A proline in a loop of the target, an anti-sigma factor antagonist from Bacteroidota, sits amid the surface that our nanobody covers. An aspartate follows it in the chain, and a nearby helix presents a second aspartate, a methionine and two glutamines.

The target sequence is: MDFKIDKLDGFMVVKVLKEKLDTNIAPNLKSEIVLLSGNGEKNILLDLSQCNYCDSSGLSSILVANRLCKNADGVFIISGLQPAVERLIAVSQLDTVLNIAPDVEDGIQMMRQSIGEK

The starting nanobody sequence is: QVQLVESGGALVQPGGSLRLSCAASGFTVDEAFMRWYRQAPGKEREWVATISSINGLTAYEDSVKGRFTISRDDARNTVYLQMNSLKPEDTAVYYCAKVRFKPGGSGVVSSWGQGTQVTVSS

Predicted starting complex, target first:
């Protein structure tokens, strides 16, 4: 099982259960996000707390998720970044376009704040 | 060297307002995740609010939501906590904290300020 998906009030929490968000699972993550979007879910919190590695395939799936939520006038937040993944996002300057929470608990509260203010 | 210096704590009546400041040095606040915590006498330090790095998303503990606002002034490298409609249960030492990532994906406090006392009493 690559992902755990939970519905909360007004948003989905998608947890990656593998340590590497790479070519082996990134296409599956992208497919899951596309399916959620097609079902009308526009607010997604991605939990990367188990991931210690992400490559360009993983980053592409994250960027697709961000674009789908943004295009639907929803909110996409990534959370639980470990240092290596955080560095990849920062070096790629994607921290300027992605909503990042320091952990899942903050991410949930940030999502609720963002949804409640709309 | 990272330093966090809180100020603005005072004695206020219930229903009053205060603004706490956290002046930071050794890093830029817009590139860090910053939190306010508080510690009431005899209790554990508890989370109050978070502001995320560059795009400034915020989160609040349920008991302060709607009353407290975390913000930052990037030009002054300072984080604020605006506290409105203060209640006696808000009495605590308030701490500013810098957060970093660690293995396991938890945000952990890497630096604390010295704290500033807020007392709400009639």
């Amino acid at each position: 099982m690559d992902f755990k998906i939970d519905k909360l009030d007004g948003f989905m929490v998608v947890k990656v259960l593998k340590e590497k968000l790479d070519t082996n699972i990134a296409p599956n993550l992208k497919s899951e996000i596309v399916l959620l979007s097609g079902n009308g879910e526009k607010n997604i919190l991605l939990d990367l707390s188990q991931c210690n590695y992400c490559d360009s395939s993983g980053l592409s799936s994250i960027l697709v998720a961000n674009r789908l939520c943004k295009n639907a006038d929803g909110v996409f937040i990534i959370s639980g970044l470990q240092p290596a993944v955080e560095r990849l996002i920062a070096v790629s300057q994607l921290d300027t376009v992605l909503n990042i929470a320091p952990d899942v608990e903050d991410g949930i509260q940030m999502m609720r704040q963002s949804i409640g203010e709309k | 060297q990272v330093q966090l210096v809180e100020s603005g704590g005072a004695l206020v009546q219930p229903g009053g307002s205060l603004r706490l400041s956290c002046a930071a040095s050794g890093f830029t606040v817009d590139e860090a995740f910053m939190r306010w915590y508080r510690q009431a006498p005899g209790k554990e330090r508890e989370w109050v609010a978070t502001i995320s790095s560059i795009n400034g998303l915020t989160a609040y503990e349920d008991s302060v939501k709607g009353r407290f606002t975390i913000s930052r002034d990037d030009a002054r490298n300072t984080v604020y906590l605006q506290m409105n409609s203060l209640k006696p249960e808000d009495t605590a030492v308030y701490y500013c904290a810098k957060v970093r990532f660690k293995p396991g994906g938890s945000g952990v406090v890497s630096s604390w300020g010295q704290g500033t006392q807020v007392t709400v009493s009639s």

All structures and changes in binding described here come from computation, and none has been measured. Residues are numbered sequentially along each chain, without an antibody numbering scheme. Each mutant is made from the best design so far and compared with it.

We begin with F33->I in the binder's CDR1, where the phenylalanine lies against target I100, A101 and P102. When this mutation is modeled, the complex is greatly destabilized, and no reliable binding arrangement emerges. Isoleucine is also hydrophobic, but its shorter, branched side chain probably cannot cover this loop as a flat ring does.

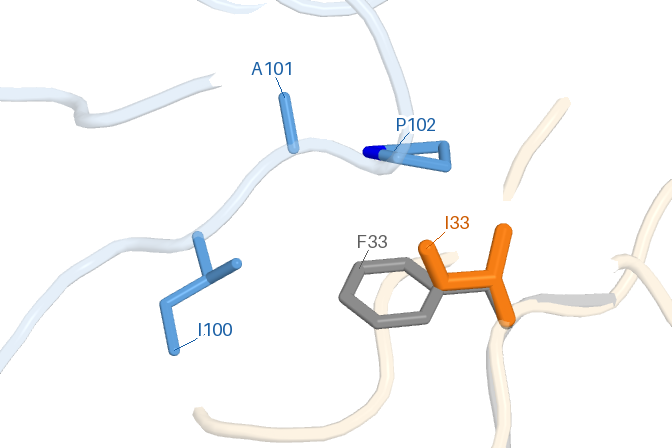
F33->I is overlaid on the earlier pose beside target I100, A101 and P102, with the old side chain gray, the new one orange and target residues blue. Dashes in these pictures mark polar contacts in a single prediction; a bond that most other predictions lack is treated as absent in the text.

L57->V shortens a CDR2 leucine that touches target I77, N99 and M110. The prediction marks this mutant as probably a far worse binder, and its position on the target is uncertain. Valine, one carbon smaller, may lack the reach to span these three residues.

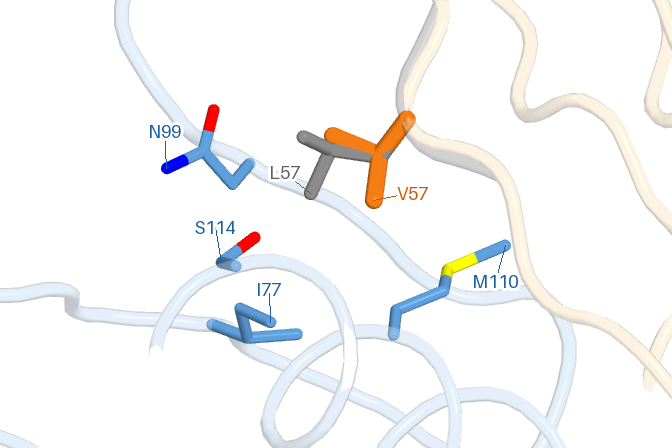
L57->V is overlaid on the earlier pose near target I77, N99, M110 and S114.

D30->R reverses the charge of a CDR1 residue that has no lasting contact with the target. Owing to this mutation, the predicted complex strengthens greatly, and R30 is carried forward. The arginine makes no lasting contact either. Elsewhere, binder T50 now touches target P102 and binder K65 hydrogen-bonds to target Q109, while binder S52 leaves target M110. These shifts do not clearly explain the gain, though a more positive binder may suit the acidic residues of the site.

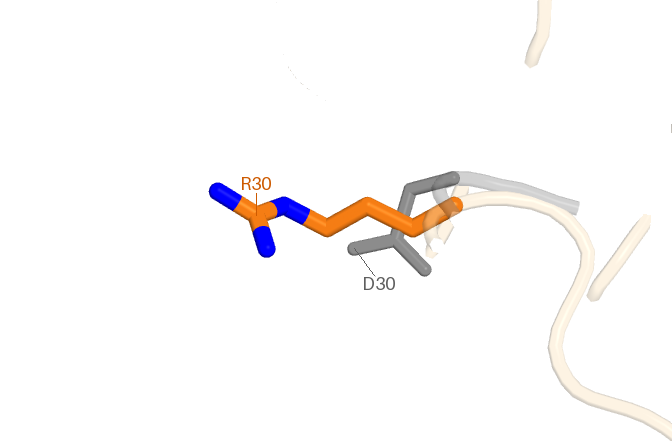
D30->R is shown with no target residue close enough to draw.

A59->L enlarges a CDR2 alanine that rests against Q109 and M110 on the target helix. Modeling the leucine leaves the complex much less stable, with no dependable placement of the binder. The likely reason is crowding, since a gap that fits a methyl group need not fit three more carbons.

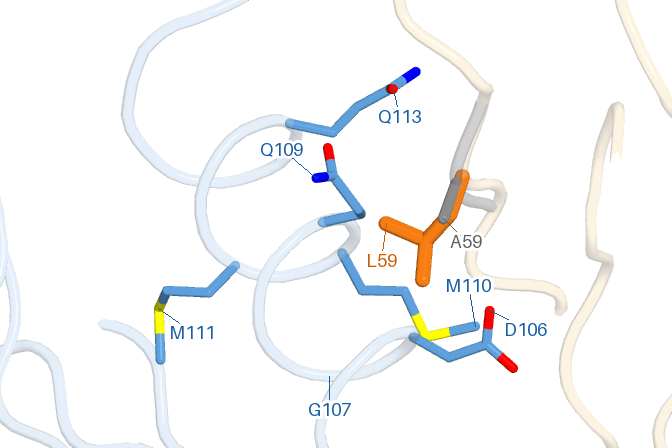
A59->L is overlaid on the earlier pose near target D106, Q109, M110 and Q113.

G107->M adds a side chain in CDR3, where the glycine backbone hydrogen-bonds to the backbone of target P102. By prediction, this is probably a much poorer binder, and no trustworthy structure results. Glycine allows close approach and unusual backbone angles, either of which methionine could prevent.

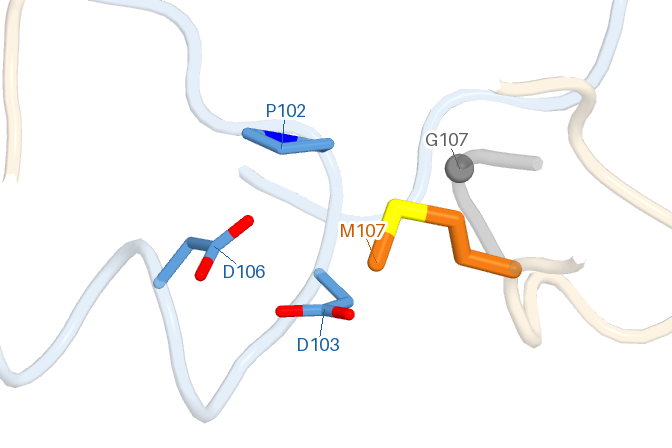
The binder's G107->M is shown with target P102, D103 and D106.

L57->H puts a polar ring in place of the leucine that contacts target I77, N99 and M110. With histidine there, the computed complex weakens sharply and has no well-defined arrangement. The ring is presumably a poor match, in shape and polarity, for the target's isoleucine and methionine.

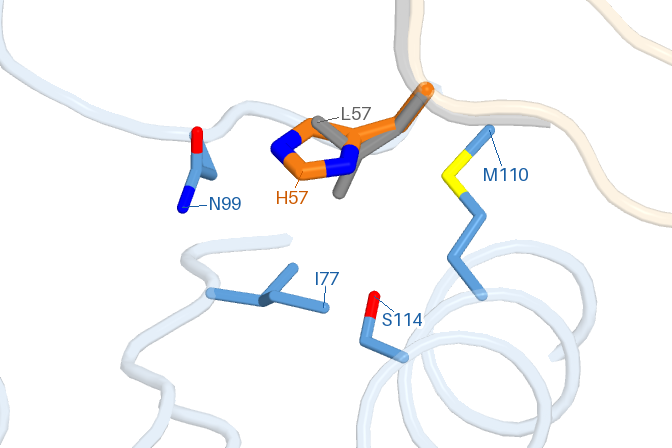
L57->H is overlaid on the earlier pose beside target I77, N99, M110 and S114.

A59->P replaces the alanine facing target Q109 and M110. When proline is modeled, the complex is severely destabilized, and the binder cannot be placed reliably. Proline adds bulk and removes a backbone NH, so it may crowd the target helix or distort the binder's own strand.

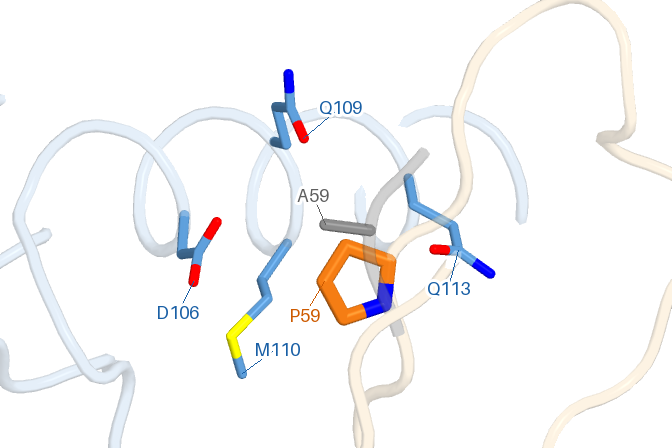
A59->P is shown with target D106, Q109, M110 and Q113.

R100->D reverses a charge in CDR3, at a residue with no persistent target contact. The prediction rates this as probably a better binder, and D100 joins R30 in the best design so far. The aspartate also stays clear of the target, while binder S52 regains target M110 and binder T50 loses target P102. The contacts leave the gain unexplained. Note that this charge change is opposite to the one at position 30, so net charge alone cannot account for both.

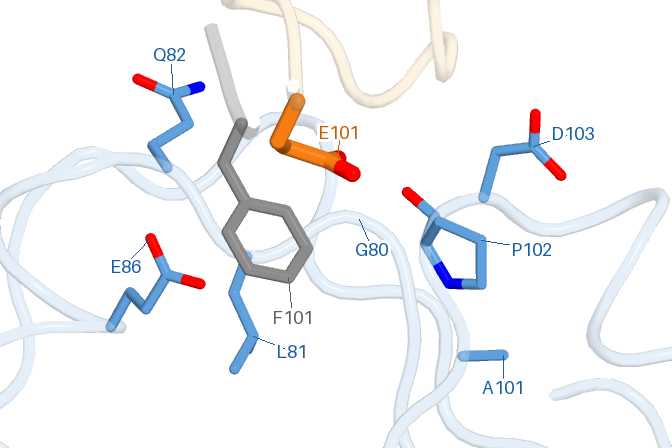
F101->E, the mutation considered next, is shown with target L81, E86, P102 and D103.



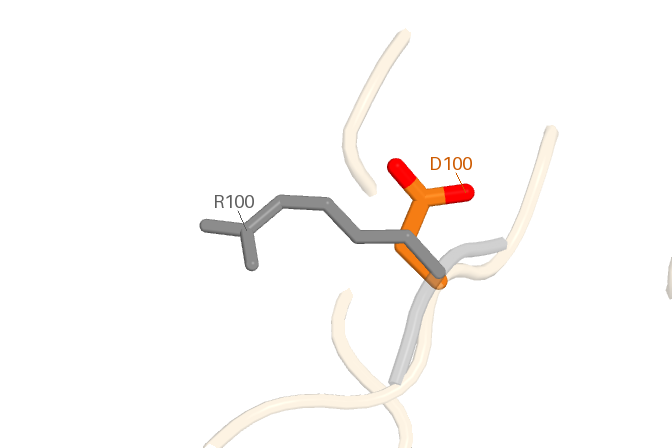
R100->D is shown with no target residue near enough to draw.

F101->E is made on the design that carries R30 alone, and so precedes R100->D in the series. It replaces a CDR3 phenylalanine lying against target L81, E86 and P102. Owing to the glutamate, the predicted complex weakens greatly and loses any clear arrangement. The mutation probably both uncovers a nonpolar patch and sets a negative charge beside target E86.

F101->W, made with R30 and D100 in place, enlarges that same ring against target L81, E86 and P102. When tryptophan is modeled, the complex is strongly destabilized. The new ring keeps those partners and adds target I100, but binder P103 loses target P83. The larger ring may displace the CDR3 loop; an added contact does not guarantee a better fit.

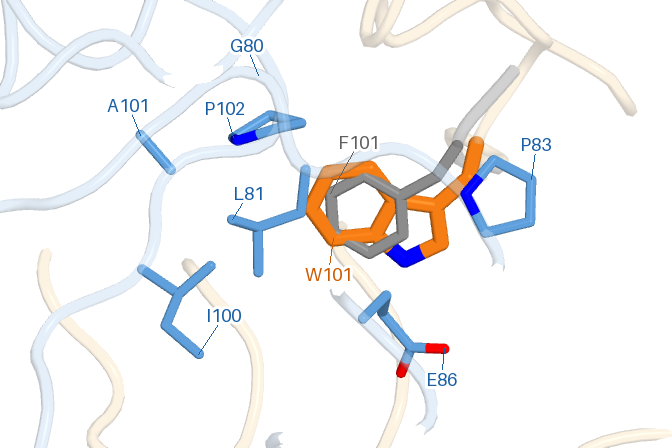
F101->W is shown with target L81, P83, E86, I100 and P102.

R35->N changes the CDR1 arginine that forms salt bridges with target D103 and D106. The prediction labels it as probably a far worse binder, without a credible bound structure. Asparagine is short and neutral, so it presumably cannot bridge the two carboxylates or offset their charge.

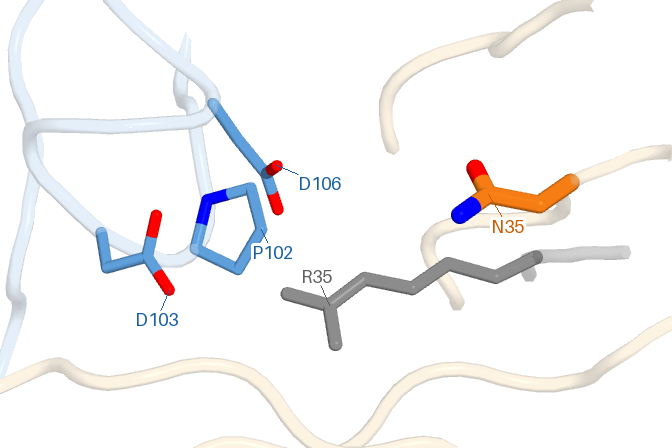
R35->N is shown with target P102, D103 and D106.

K102->G removes a CDR3 side chain that only grazes target L81, Q82 and P83. With this mutation the modeled complex strengthens, and G102 is kept alongside R30 and D100. Glycine grazes the same residues, and binder P103 loses its contact with target P83. No new contact explains the gain, though a more flexible loop may settle more comfortably. The loss of P83 also occurred with tryptophan at 101, so it is unlikely to explain that result alone.

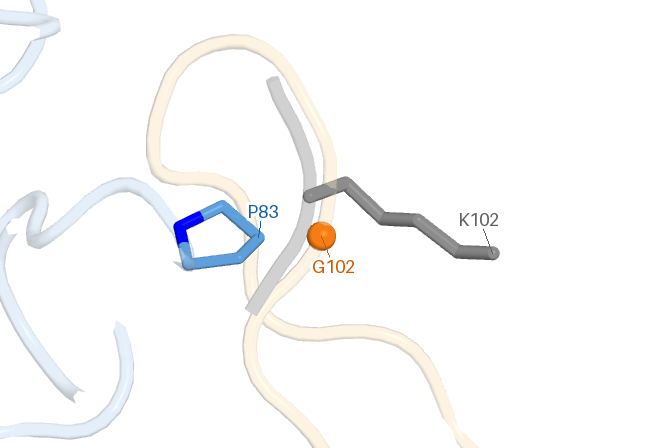
K102->G is shown beside target P83.

A59->L is now made on this updated design, where the alanine still meets target Q109 and M110. Once leucine is modeled, the complex is greatly destabilized. This time we can see a structure: leucine keeps both partners and reaches target D106, and binder T58 gains a backbone hydrogen bond with target Q113. However, binder T50 loses its hydrogen bond to D106 and its packing against D106 and M110. Leucine appears to make room for itself at its neighbor's expense.

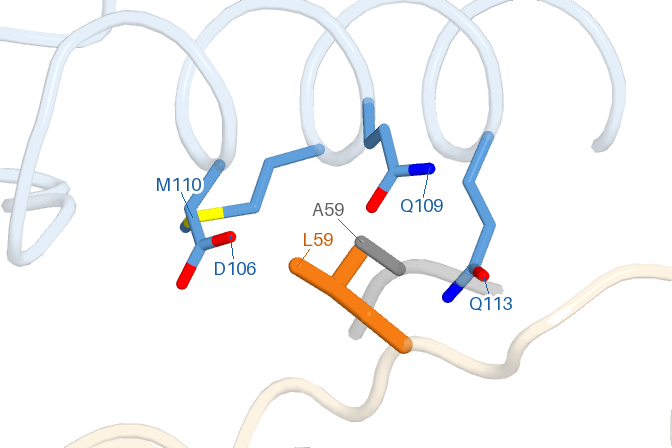
A59->L is shown with target D106, Q109, M110 and Q113.

F101->R replaces the phenylalanine, which now touches target L81, E86, I100 and P102. The computed verdict is that this is probably a worse binder. Arginine forms a salt bridge with E86 and hydrogen bonds to the backbone of target A101 and P102, and it retains the packing except at I100. These polar bonds apparently do not repay the loss of a well-fitted ring and the cost of taking a charge out of water.

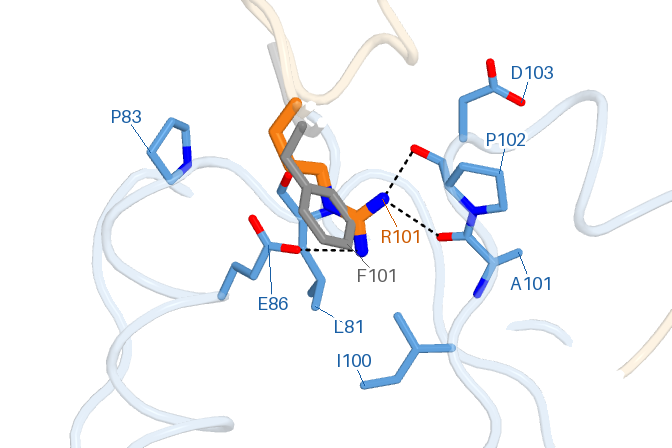
F101->R is shown with target L81, E86, I100, A101 and P102.

L57->V returns on the best design so far, whose leucine contacts target I77, N99 and M110. Owing to the valine, the predicted complex weakens. Valine holds N99 and M110 but no longer reaches I77, and binder S52 loses M110. This supports the idea that the position needs leucine's length as well as its nonpolar character.

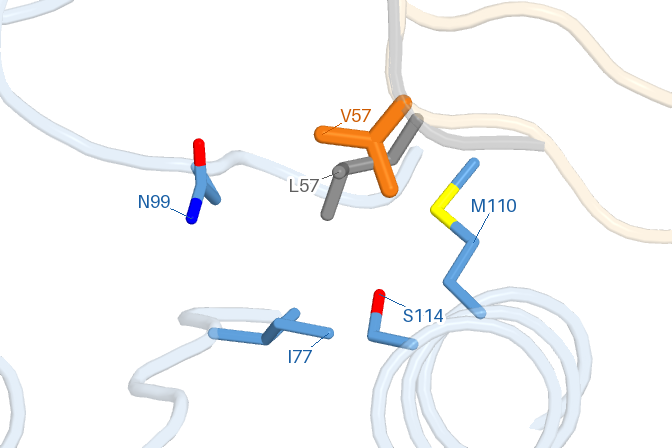
L57->V is shown with target I77, N99, M110 and S114.

I54->R introduces a charge in CDR2, where the isoleucine touches target T96. When arginine is modeled, the stability of the complex is essentially unaffected, and I54 stays. Arginine packs against target D95 and T96 and forms a salt bridge with D95, while binder N55 loses its hydrogen bond to the backbone of target L98. The gain and the loss may roughly cancel.

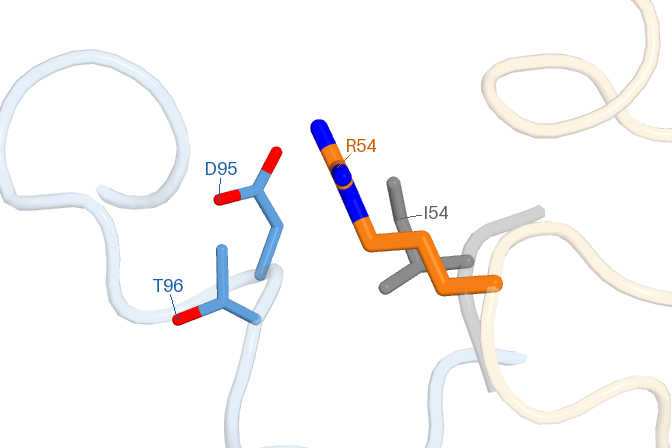
I54->R is shown with target D95 and T96.

N55->L changes the CDR2 asparagine that hydrogen-bonds to target N99 and to the backbone of target L98. The prediction classes this as probably a neutral change, so N55 is retained. Leucine gives up the hydrogen bonds and lies along target T96, V97, L98 and N99. Packing seems able to substitute for polar bonding here.

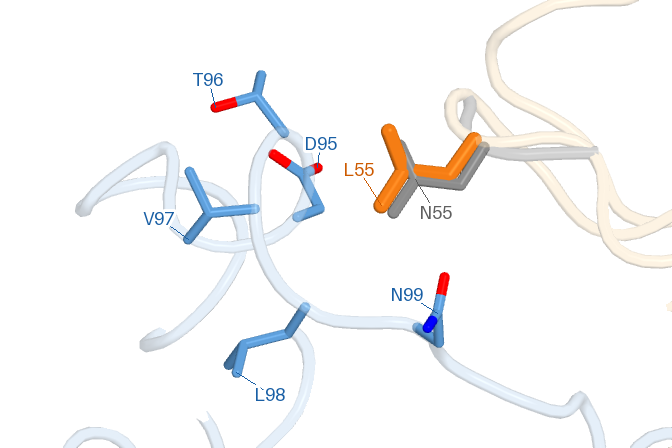
N55->L is shown with target D95, T96, V97, L98 and N99.

S106->T adds a methyl group to a CDR3 serine that just brushes target P102 and D103. With threonine, the modeled complex holds about as well as before, and the serine is kept. The contact remains marginal, so the methyl probably has little to gain or disturb.

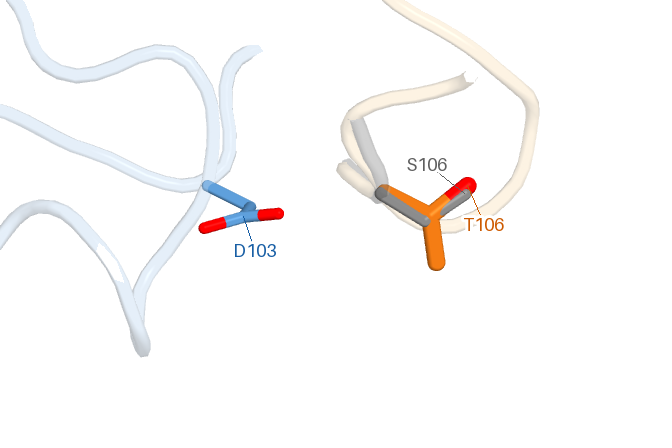
S106->T is shown beside target D103.

R35->N is repeated with G102 present, again replacing the arginine paired with target D103 and D106. When it is modeled, the complex is greatly destabilized and has no reliable geometry. The altered CDR3 does not appear to compensate for the missing salt bridges.

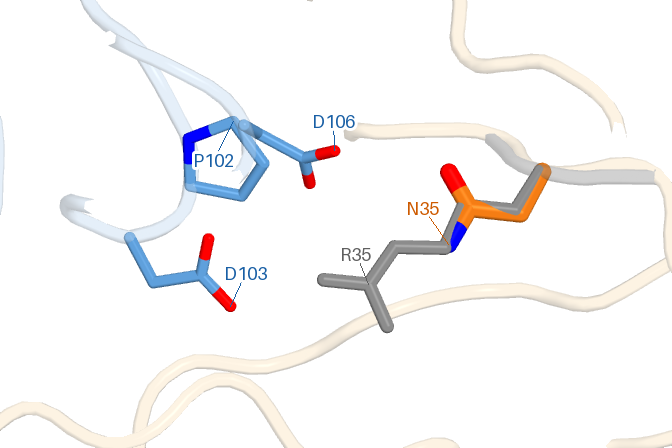
R35->N is overlaid on the earlier pose near target P102, D103 and D106.

The best design overall carries D30->R, R100->D and K102->G. It is predicted to bind far better than the starting nanobody, and its interface is modeled with confidence.

Its sequence is: QVQLVESGGALVQPGGSLRLSCAASGFTVREAFMRWYRQAPGKEREWVATISSINGLTAYEDSVKGRFTISRDDARNTVYLQMNSLKPEDTAVYYCAKVDFGPGGSGVVSSWGQGTQVTVSS

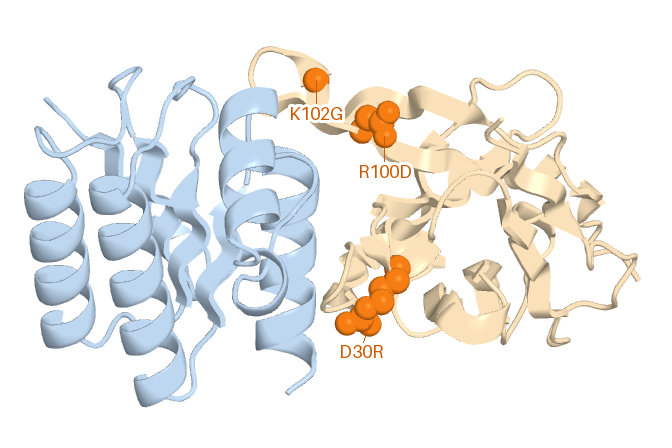
The whole final complex is shown with the target pale blue, the binder pale orange and the side chains that differ from the start as orange spheres.

What does this target want from a binder? Around target P102, the predictions favor phenylalanine at binder positions 33 and 101, with arginine at 35 to pair with target D103 and D106. Along the target helix they favor a small alanine at 59, leaving room for binder T50 to bond with D106, and a leucine at 57 long enough to touch both target M110 and I77. Glycine is preferred to methionine at binder 107, whose backbone hydrogen bond in the final complex is with target D103.

Binder positions 54, 55 and 106 tolerate the alternatives tried. The predicted gains come from R30, D100 and G102, which have little or no direct contact with the target. The predictions argue against shortening the leucine at 57 or making it polar, adding bulk at 59 or 107, neutralizing 35, and trading away either phenylalanine, even when a larger ring or a new salt bridge is on offer at 101.